Interviewer: The target is the response regulator DrrA from Bacteroidota: MKKKVLLCDNDPDIIEIVSLILSGKGFQVFISTNCEEVPQKIDKYDPDLIIMDLWIPEMGGEKATVLLKNTPKYQDIPVIILSANNEIENISKRSGADGFIAKPFEIKELVDKINSYINGGAK

The starting nanobody, numbered sequentially along its chain, is: EVQLVESGGGLVQPGRSLTLSCAASGSIPSDYLMGWYRQAPGKQRELVAAIFHENTYYADSVKGRFTISRDNAKNSIYLQMNSLRPEDTALYYCARIDRVGLGGNYWGQGTQVTVSS

A model of the two together, with the target as the first chain:
Amino acid sequence: MKKKVLLCDNDPDIIEIVSLILSGKGFQVFISTNCEEVPQKIDKYDPDLIIMDLWIPEMGGEKATVLLKNTPKYQDIPVIILSANNEIENISKRSGADGFIAKPFEIKELVDKINSYINGGAK
Amino acid sequence: EVQLVESGGGLVQPGRSLTLSCAASGSIPSDYLMGWYRQAPGKQRELVAAIFHENTYYADSVKGRFTISRDNAKNSIYLQMNSLRPEDTALYYCARIDRVGLGGNYWGQGTQVTVSS
């Protein structure tokens, strides 16, 4: 069974390149280009992990992550924050995210981080 | 470091085909994400096709007409362009994409494709 990743980002280059990388590594990738879609996409696709960009419209990825982590139905899904913001570590901690990846990032860094949460969880 | 040299561009009539080549001076094994970008005058550069391992990506505007391929023995990637249209006119760049989040990287000076009707 392919593991499922929900990528929440509105940058076309990030979306296409990350999707290609993750598909090449055997993941199934779903896209959300705004925060309002995220719960709907989770309900529809049942992702194993969420990658959350901080600058995704409307409320932003920090507030979206807080919302997910305070919602019992969603709170156990790993969330990795993805951002160029130098406060990314602090934002990740206060939002309840499970980890973060700073832009720019290397392909190996992304894949290794995802695998650590998917393989290191209850599975 | 890798250096990338594009070739194969030219002036062609609509409906014809061209093959672009990208020769690398460094290693580009399947673990490297390689891509073709294009930039038409007055427009932003766009990713046209990319390849990572056995997986490929194509922009909607070229899907079904363009094919990216890799030849590890020749340390090269190719872009086969069929059914060319005037809107495909652009400077085409080969890139090895090592990092994500800074926009596309490119290492060549590009090869011009002009489709004139």
């Amino acid at each position: 069974m392919k593991k499922k990743v929900l990528l929440c980002d509105n940058d076309p280059d990030i979306i296409e390149i990350v999707s290609l990388i993750l598909s090449g590594k055997g993941f199934q990738v779903f896209i959300s280009t705004n925060c309002e879609e995220v719960p709907q996409k989770i309900d529809k696709y049942d992702p194993d992990l969420i990658i959350m960009d901080l600058w995704i419209p409307e409320m932003g990825g920090e507030k979206a992550t807080v919302l997910l982590k305070n919602t019992p139905k969603y709170q156990d899904i790993p969330v990795i924050i993805l951002s160029a913001n130098n406060e990314i570590e602090n934002i990740s901690k206060r939002s309840g995210a499970d980890g973060f990846i700073a832009k720019p990032f290397e392909i190996k860094e992304l894949v290794d981080k995802i695998n650590s949460y998917i393989n290191g969880g209850a599975k | 470091e890798v250096q990338l040299v594009e070739s194969g561009g030219g002036l062609v009539q609509p409906g014809r085909s061209l093959t672009l080549s990208c020769a690398a001076s460094g290693s580009i094994p399947s673990d490297y994400l390689m891509g073709w970008y294009r930039q038409a005058p007055g427009k932003q550069r766009e990713l046209v096709a990319a390849i990572f391992h056995e997986n490929t990506y194509y922009a909607d505007s070229v899907k079904g007409r363009f094919t990216i391929s890799r030849d590890n023995a020749k340390n090269s990637i190719y872009l086969q362009m069929n059914s060319l249209r005037p809107e495909d006119t652009a400077l085409y760049y080969c890139a090895r994409i090592d990092r994500v989040g800074l926009g596309g990287n490119y290492w060549g000076q590009g090869t011009q494709v002009t489709v004139s009707s």

Designer: All structures and binding outcomes here are predictions, with no affinity measurements behind them.

Interviewer: What does R99Y do in the binder's CDR3?

Designer: The mutant ranks lower. Arginine only grazes target P104, F105 and E106, and the tyrosine version has no reliable pose, so the contacts leave the drop unexplained. The starting design remains the parent sequence.

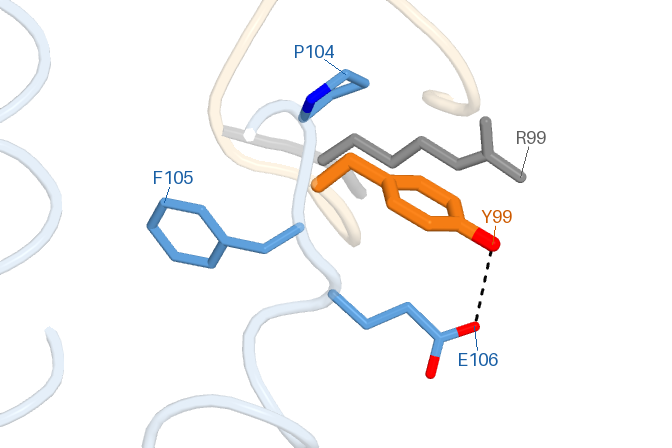
R99Y near target P104, F105 and E106, with the old side chain gray, the new one orange and target residues blue. Each close-up shows one of several predicted models, with close polar atoms joined by dashes; a bond that most other predictions lack is treated as absent in the text.

Interviewer: And L102S, in the same loop?

Designer: It is predicted to improve binding. Leucine rests against target P104, while serine just brushes it. A small polar residue may suit this spot better, though less contact does not itself explain a gain. L102S joins the parent sequence.

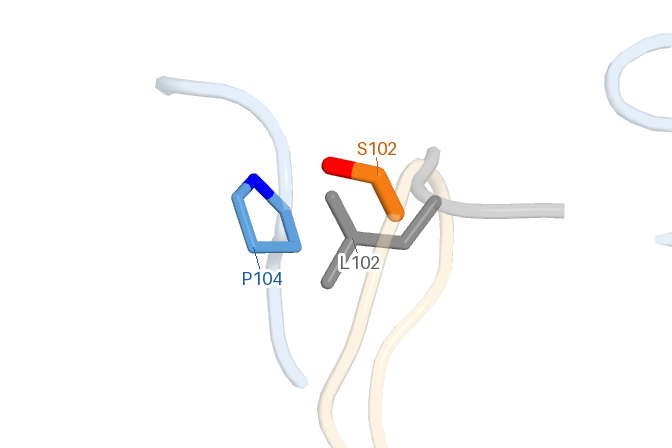
L102S beside target P104.

Interviewer: What about N55A in CDR2?

Designer: This mutant ranks far higher. Asparagine's hydrogen bond to the backbone of target S23 gives way to alanine packing against that residue, and binder H53 gains contact with target K25. The smaller side chain may let the loop settle more comfortably. N55A is carried forward.

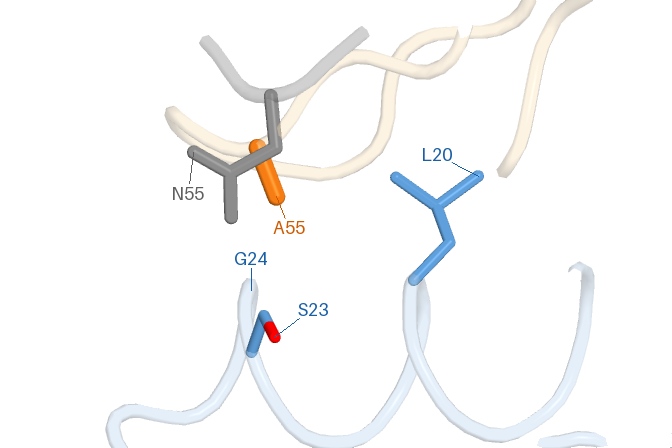
N55A with target L20, S23 and G24.

Interviewer: How does F52G fare, also in CDR2?

Designer: It ranks far lower. The phenylalanine lies across target L20, I21, G24, K25 and I107. Glycine has no side chain to cover that largely nonpolar patch, which probably explains the loss, although the mutant's pose is uncertain. F52 stays.

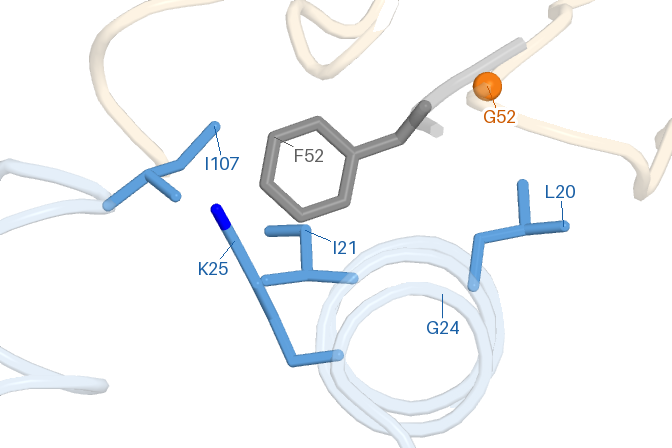
F52G with target L20, I21, G24, K25 and I107.

Interviewer: And next door, I51L?

Designer: The ranking is about the same. Either side chain only skims target L20, and binder Y57 loses its contact with that leucine at no evident cost. The parent sequence keeps I51.

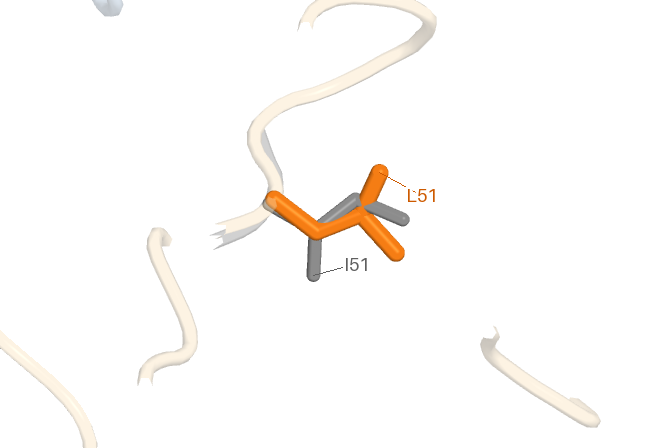
I51L, with no target residue close enough to draw.

Interviewer: What happens with A55M?

Designer: It is predicted to impair binding severely. Methionine keeps the contact with target S23 and also reaches L20, but binder H53 comes away from target K25. The extra bulk may disturb the loop's fit, so the added contact is no guarantee of benefit. Alanine is retained.

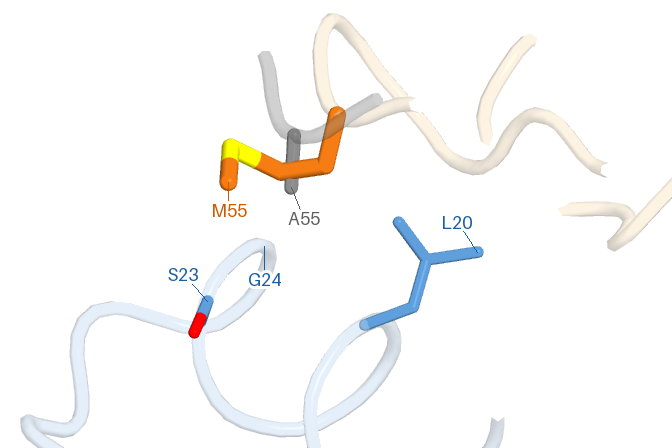
A55M near target L20, S23 and G24.

Interviewer: What about D98G, R99Y and G101Y together in CDR3?

Designer: That mutant ranks far lower and is set aside. In the current parent sequence, R99 packs against target P104 and E106, hydrogen-bonding to the proline's backbone and forming a salt bridge with the glutamate. Binder D98 and G101 make only glancing contacts. Losing the arginine may contribute, but the mutant cannot be placed reliably, and no single mutation can take the blame.

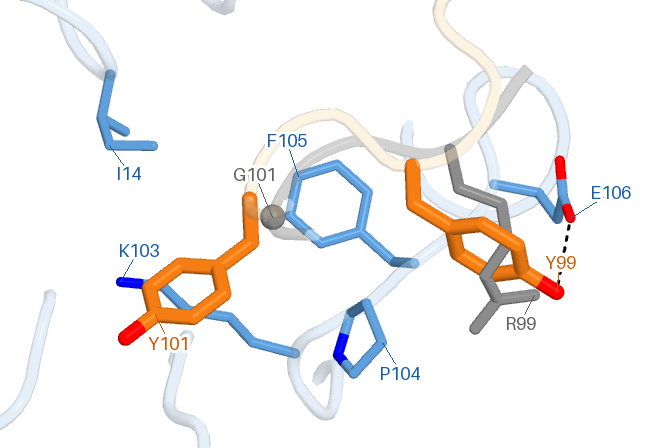
R99Y and G101Y with target I14, K103, P104, F105 and E106.

Interviewer: How does Y57L in CDR2 compare?

Designer: It ranks lower. Both residues sit against target E16 and L20, but only tyrosine has a hydroxyl to hydrogen-bond with the glutamate. Losing that bond is the likely cost, and Y57 stays.

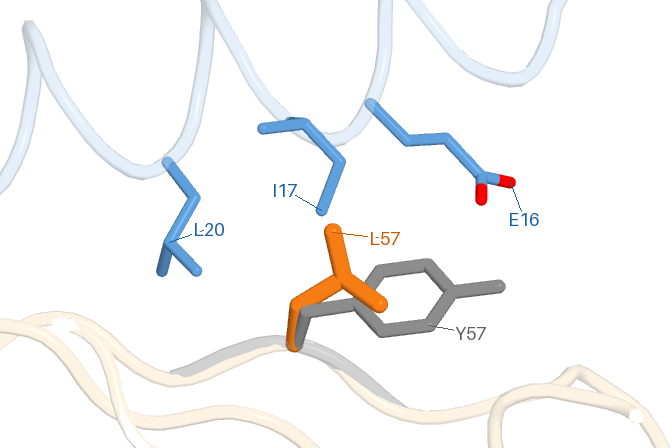
Y57L beside target E16, I17 and L20.

Interviewer: And R99Y alone, on the current parent sequence?

Designer: Again it is predicted to impair binding. Tyrosine contacts target F105 and E106 and hydrogen-bonds to E106, but arginine's salt bridge and its bond to the backbone of target P104 are gone. A positive charge seems the better partner for that glutamate, and R99 remains.

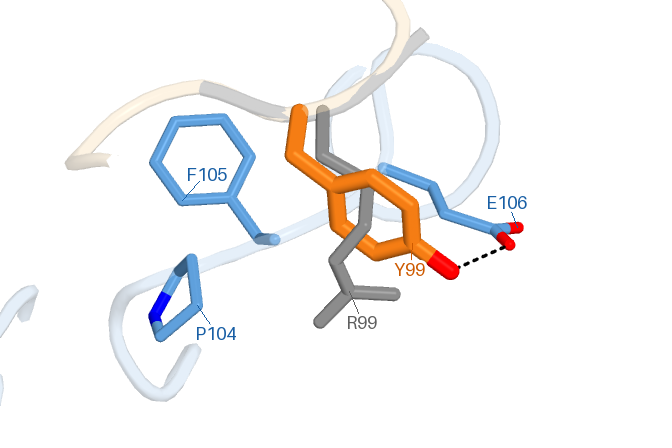
R99Y with target P104, F105 and E106.

Interviewer: What does I97Q do in CDR3?

Designer: Predicted binding hardly changes. Isoleucine grazes target I107, and glutamine grazes both I17 and I107. Such light contact may be why a polar residue is tolerated. The mutation is not kept.

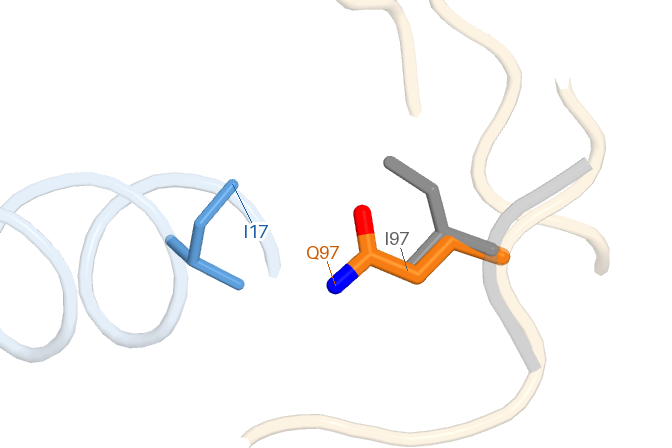
I97Q near target I17.

Interviewer: Back in CDR2, what about A55D?

Designer: The mutant ranks far lower. Aspartate forms a salt bridge with target K25 in place of alanine's contact with S23, while binder H53 loses its packing against target G24 and K25. Alanine, which stays, has outranked asparagine, methionine and aspartate, suggesting that small size matters most here.

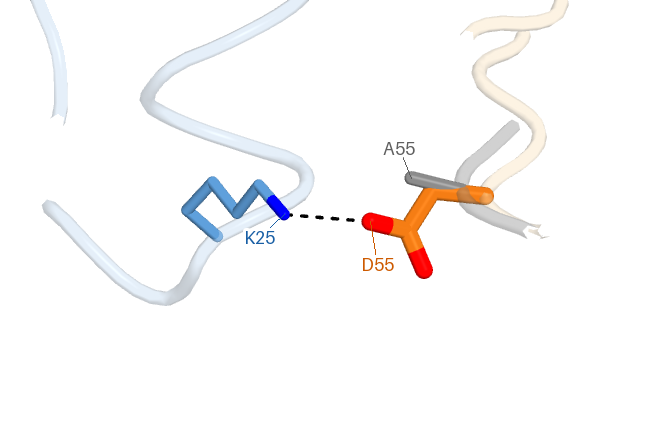
A55D near target K25, with the old binder laid onto the new pose.

Interviewer: How do F52N, D98T and S102G fare together?

Designer: They are predicted to impair binding greatly, and none is kept. Asparagine only skims target L20 and G24, where the ring covered a broad patch. T98 gains a backbone-to-backbone hydrogen bond with target I107, while G102 loosens the contact with target P104. Binder L33, H53 and A55 also lose contacts. Removing the ring is a plausible cause, given F52G, but this mutant does not isolate it.

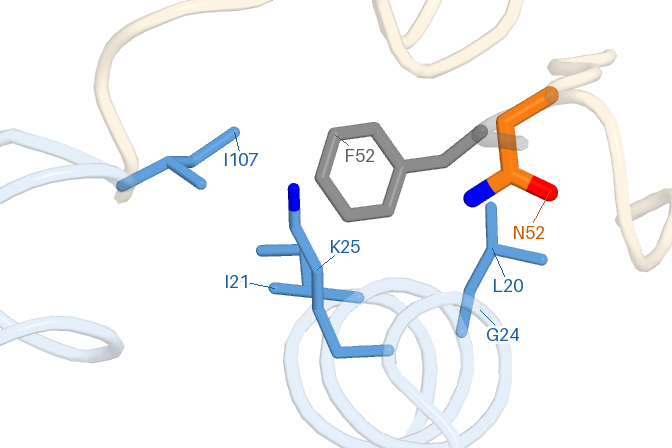
F52N with target L20, I21, G24, K25 and I107.

Interviewer: What about L33V in CDR1?

Designer: It ranks higher. Valine keeps leucine's contacts with target L20 and I21 but gives up I107. Meanwhile binder I97 settles against target I17, and binder Y57 leaves target L20. A shorter hydrophobic side chain may let its neighbors fit the helix better. L33V enters the parent sequence.

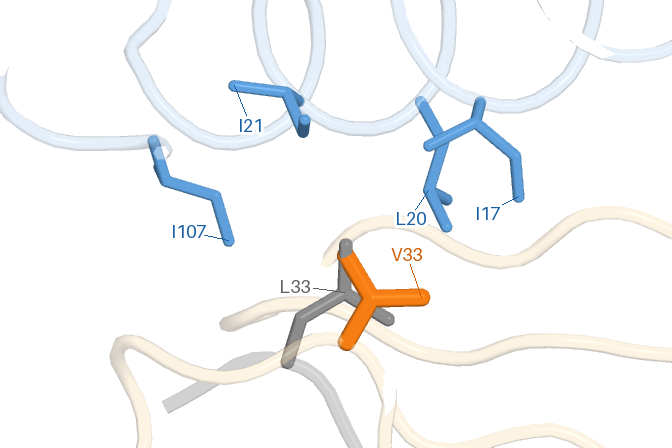
L33V beside target I17, L20, I21 and I107.

Interviewer: And D98E, G104P and N105D together in CDR3?

Designer: The combination is predicted to improve binding. Glutamate, like aspartate, only brushes target F105, E106 and I107, and binder positions 104 and 105 make no lasting target contact before or after. Elsewhere, binder D31 gains packing against target I107. The effect may be indirect, through loop shape, and cannot be assigned to one mutation. All three are carried forward.

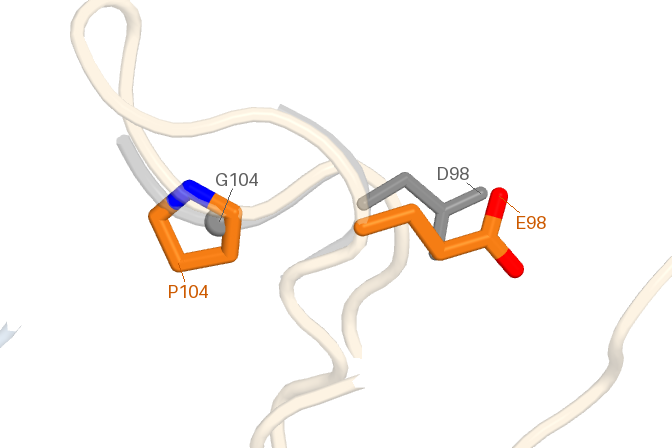
Binder D98E and G104P, with no target residue close enough to draw.

Interviewer: What does Y32L do in CDR1?

Designer: It ranks about level with the parent sequence. Both residues scarcely reach target I107, and binder D31 loses its packing there without a clear penalty, so that contact seems dispensable. Y32 stays.

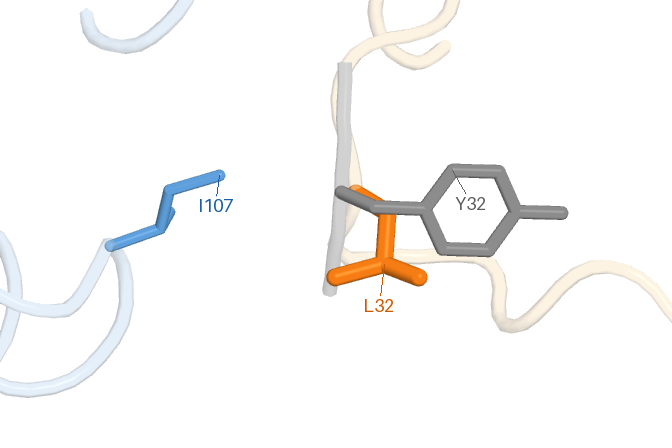
Y32L near target I107.

Interviewer: How about F52Y?

Designer: Predicted binding is essentially unchanged. Tyrosine covers target L20, I21, G24, K25 and I107 just as phenylalanine does. The shared aromatic ring appears to be what counts, with the hydroxyl adding little. The parent sequence keeps F52.

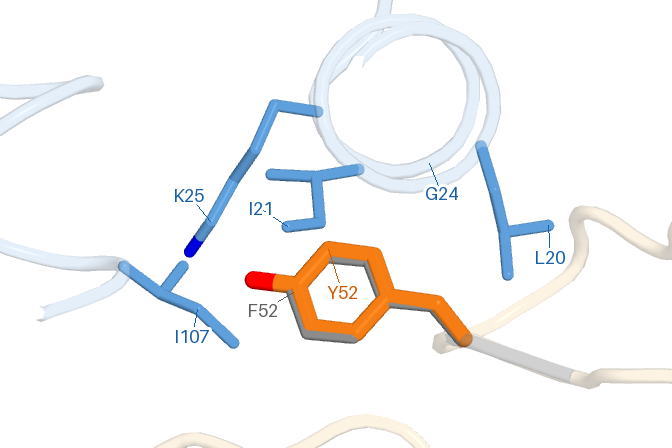
F52Y with target L20, I21, G24, K25 and I107.

Interviewer: What happens with V100Y in CDR3?

Designer: This mutant ranks far lower. Tyrosine preserves valine's contacts with target I17 and F105, including the main-chain hydrogen bond to F105. It also packs against target D13 and I14 and hydrogen-bonds to their backbones, while binder D31 leaves target I107. The contacts do not explain so large a drop, though the ring may be too bulky. V100 is retained.

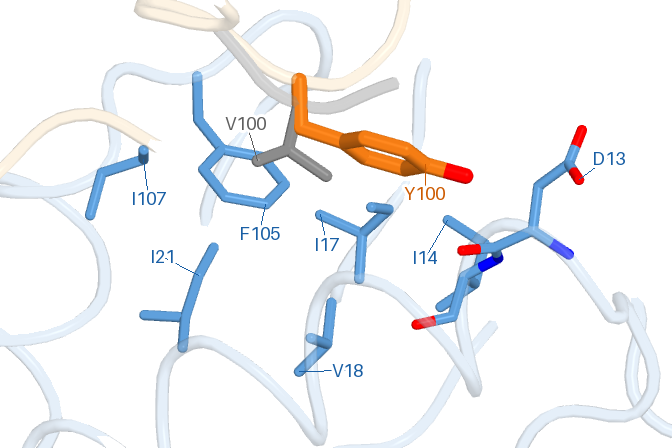
V100Y among target D13, I14, I17, V18, I21, F105 and I107.

Interviewer: And F52E?

Designer: It is predicted to impair binding sharply. Of the ring's target contacts, glutamate keeps only I107, and the pose shifts. Binder V33 trades target L20 for I107, binder L47 makes new contacts with target E16 and I17, and binder D31 loses both its salt bridge to target K25 and its contact with I107. A charged group probably suits the nonpolar patch poorly. F52 remains.

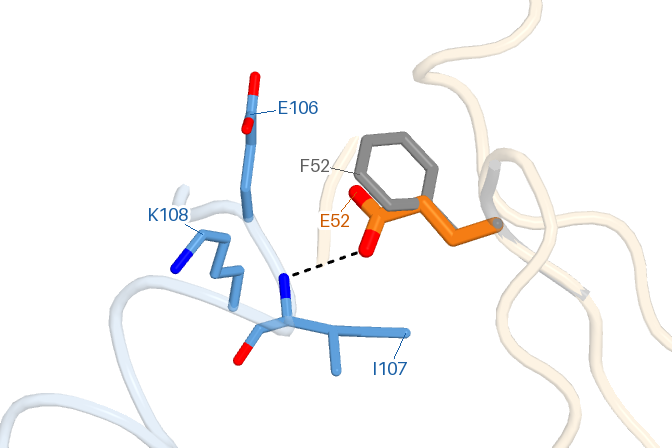
F52E near target E106, I107 and K108, with the old binder laid onto the new pose.

Interviewer: What about V33F?

Designer: It ranks far lower and is not kept. Phenylalanine meets target I17 and L20, where valine meets L20 and I21. Binder A55 and Y57 gain contact with target L20, and binder D31 loses target I107. With valine ahead of both leucine and phenylalanine, the site seems to prefer a compact side chain.

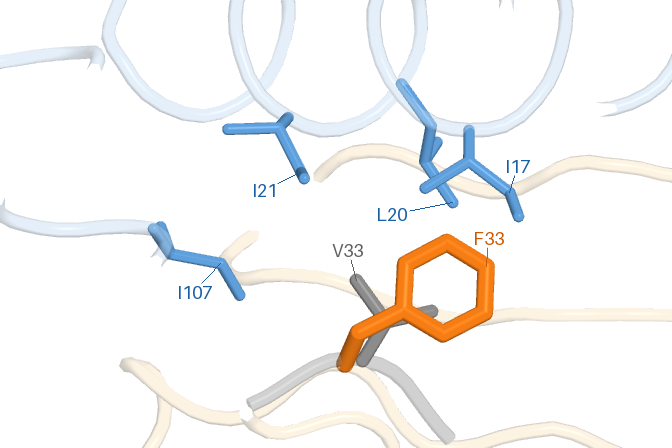
V33F beside target I17, L20, I21 and I107.

Interviewer: Which design ranks highest overall?

Designer: The one carrying L33V, N55A, D98E, L102S, G104P and N105D. It ranks far higher than the start and has a confidently predicted interface: EVQLVESGGGLVQPGRSLTLSCAASGSIPSDYVMGWYRQAPGKQRELVAAIFHEATYYADSVKGRFTISRDNAKNSIYLQMNSLRPEDTALYYCARIERVGSGPDYWGQGTQVTVSS

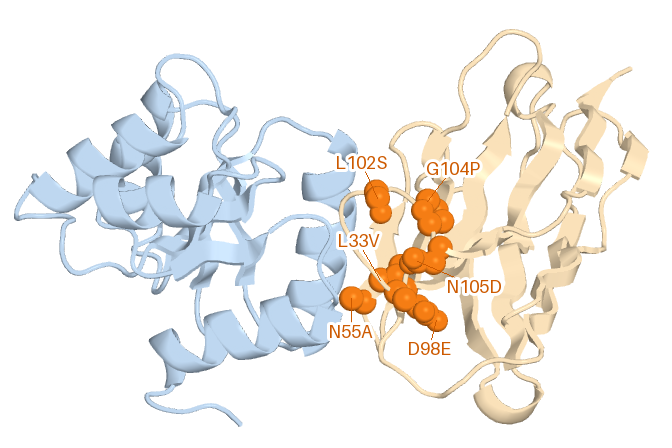
The whole final complex, with the target pale blue, the binder pale orange and side chains that differ from the start as orange spheres.

Interviewer: So what does this target want from a binder?

Designer: The predictions favor well-fitted hydrophobic cover for target I17, L20, I21, F105 and I107. On the binder, that means an aromatic ring at 52 and compact valines at 33 and 100, with the backbone of 100 bonded to target F105. Around that core, they favor alanine at 55 against target S23, tyrosine at 57 to hydrogen-bond with target E16, and arginine at 99 beside target E106. Serine is preferred to leucine at binder 102, and binder E98, P104 and D105 are favored as a set.

They disfavor removing the ring at binder 52, adding bulk at 33, 55 or 100, and exchanging R99 for tyrosine. At those size-sensitive positions, fit appears to matter more for predicted binding than an extra hydrogen bond or salt bridge.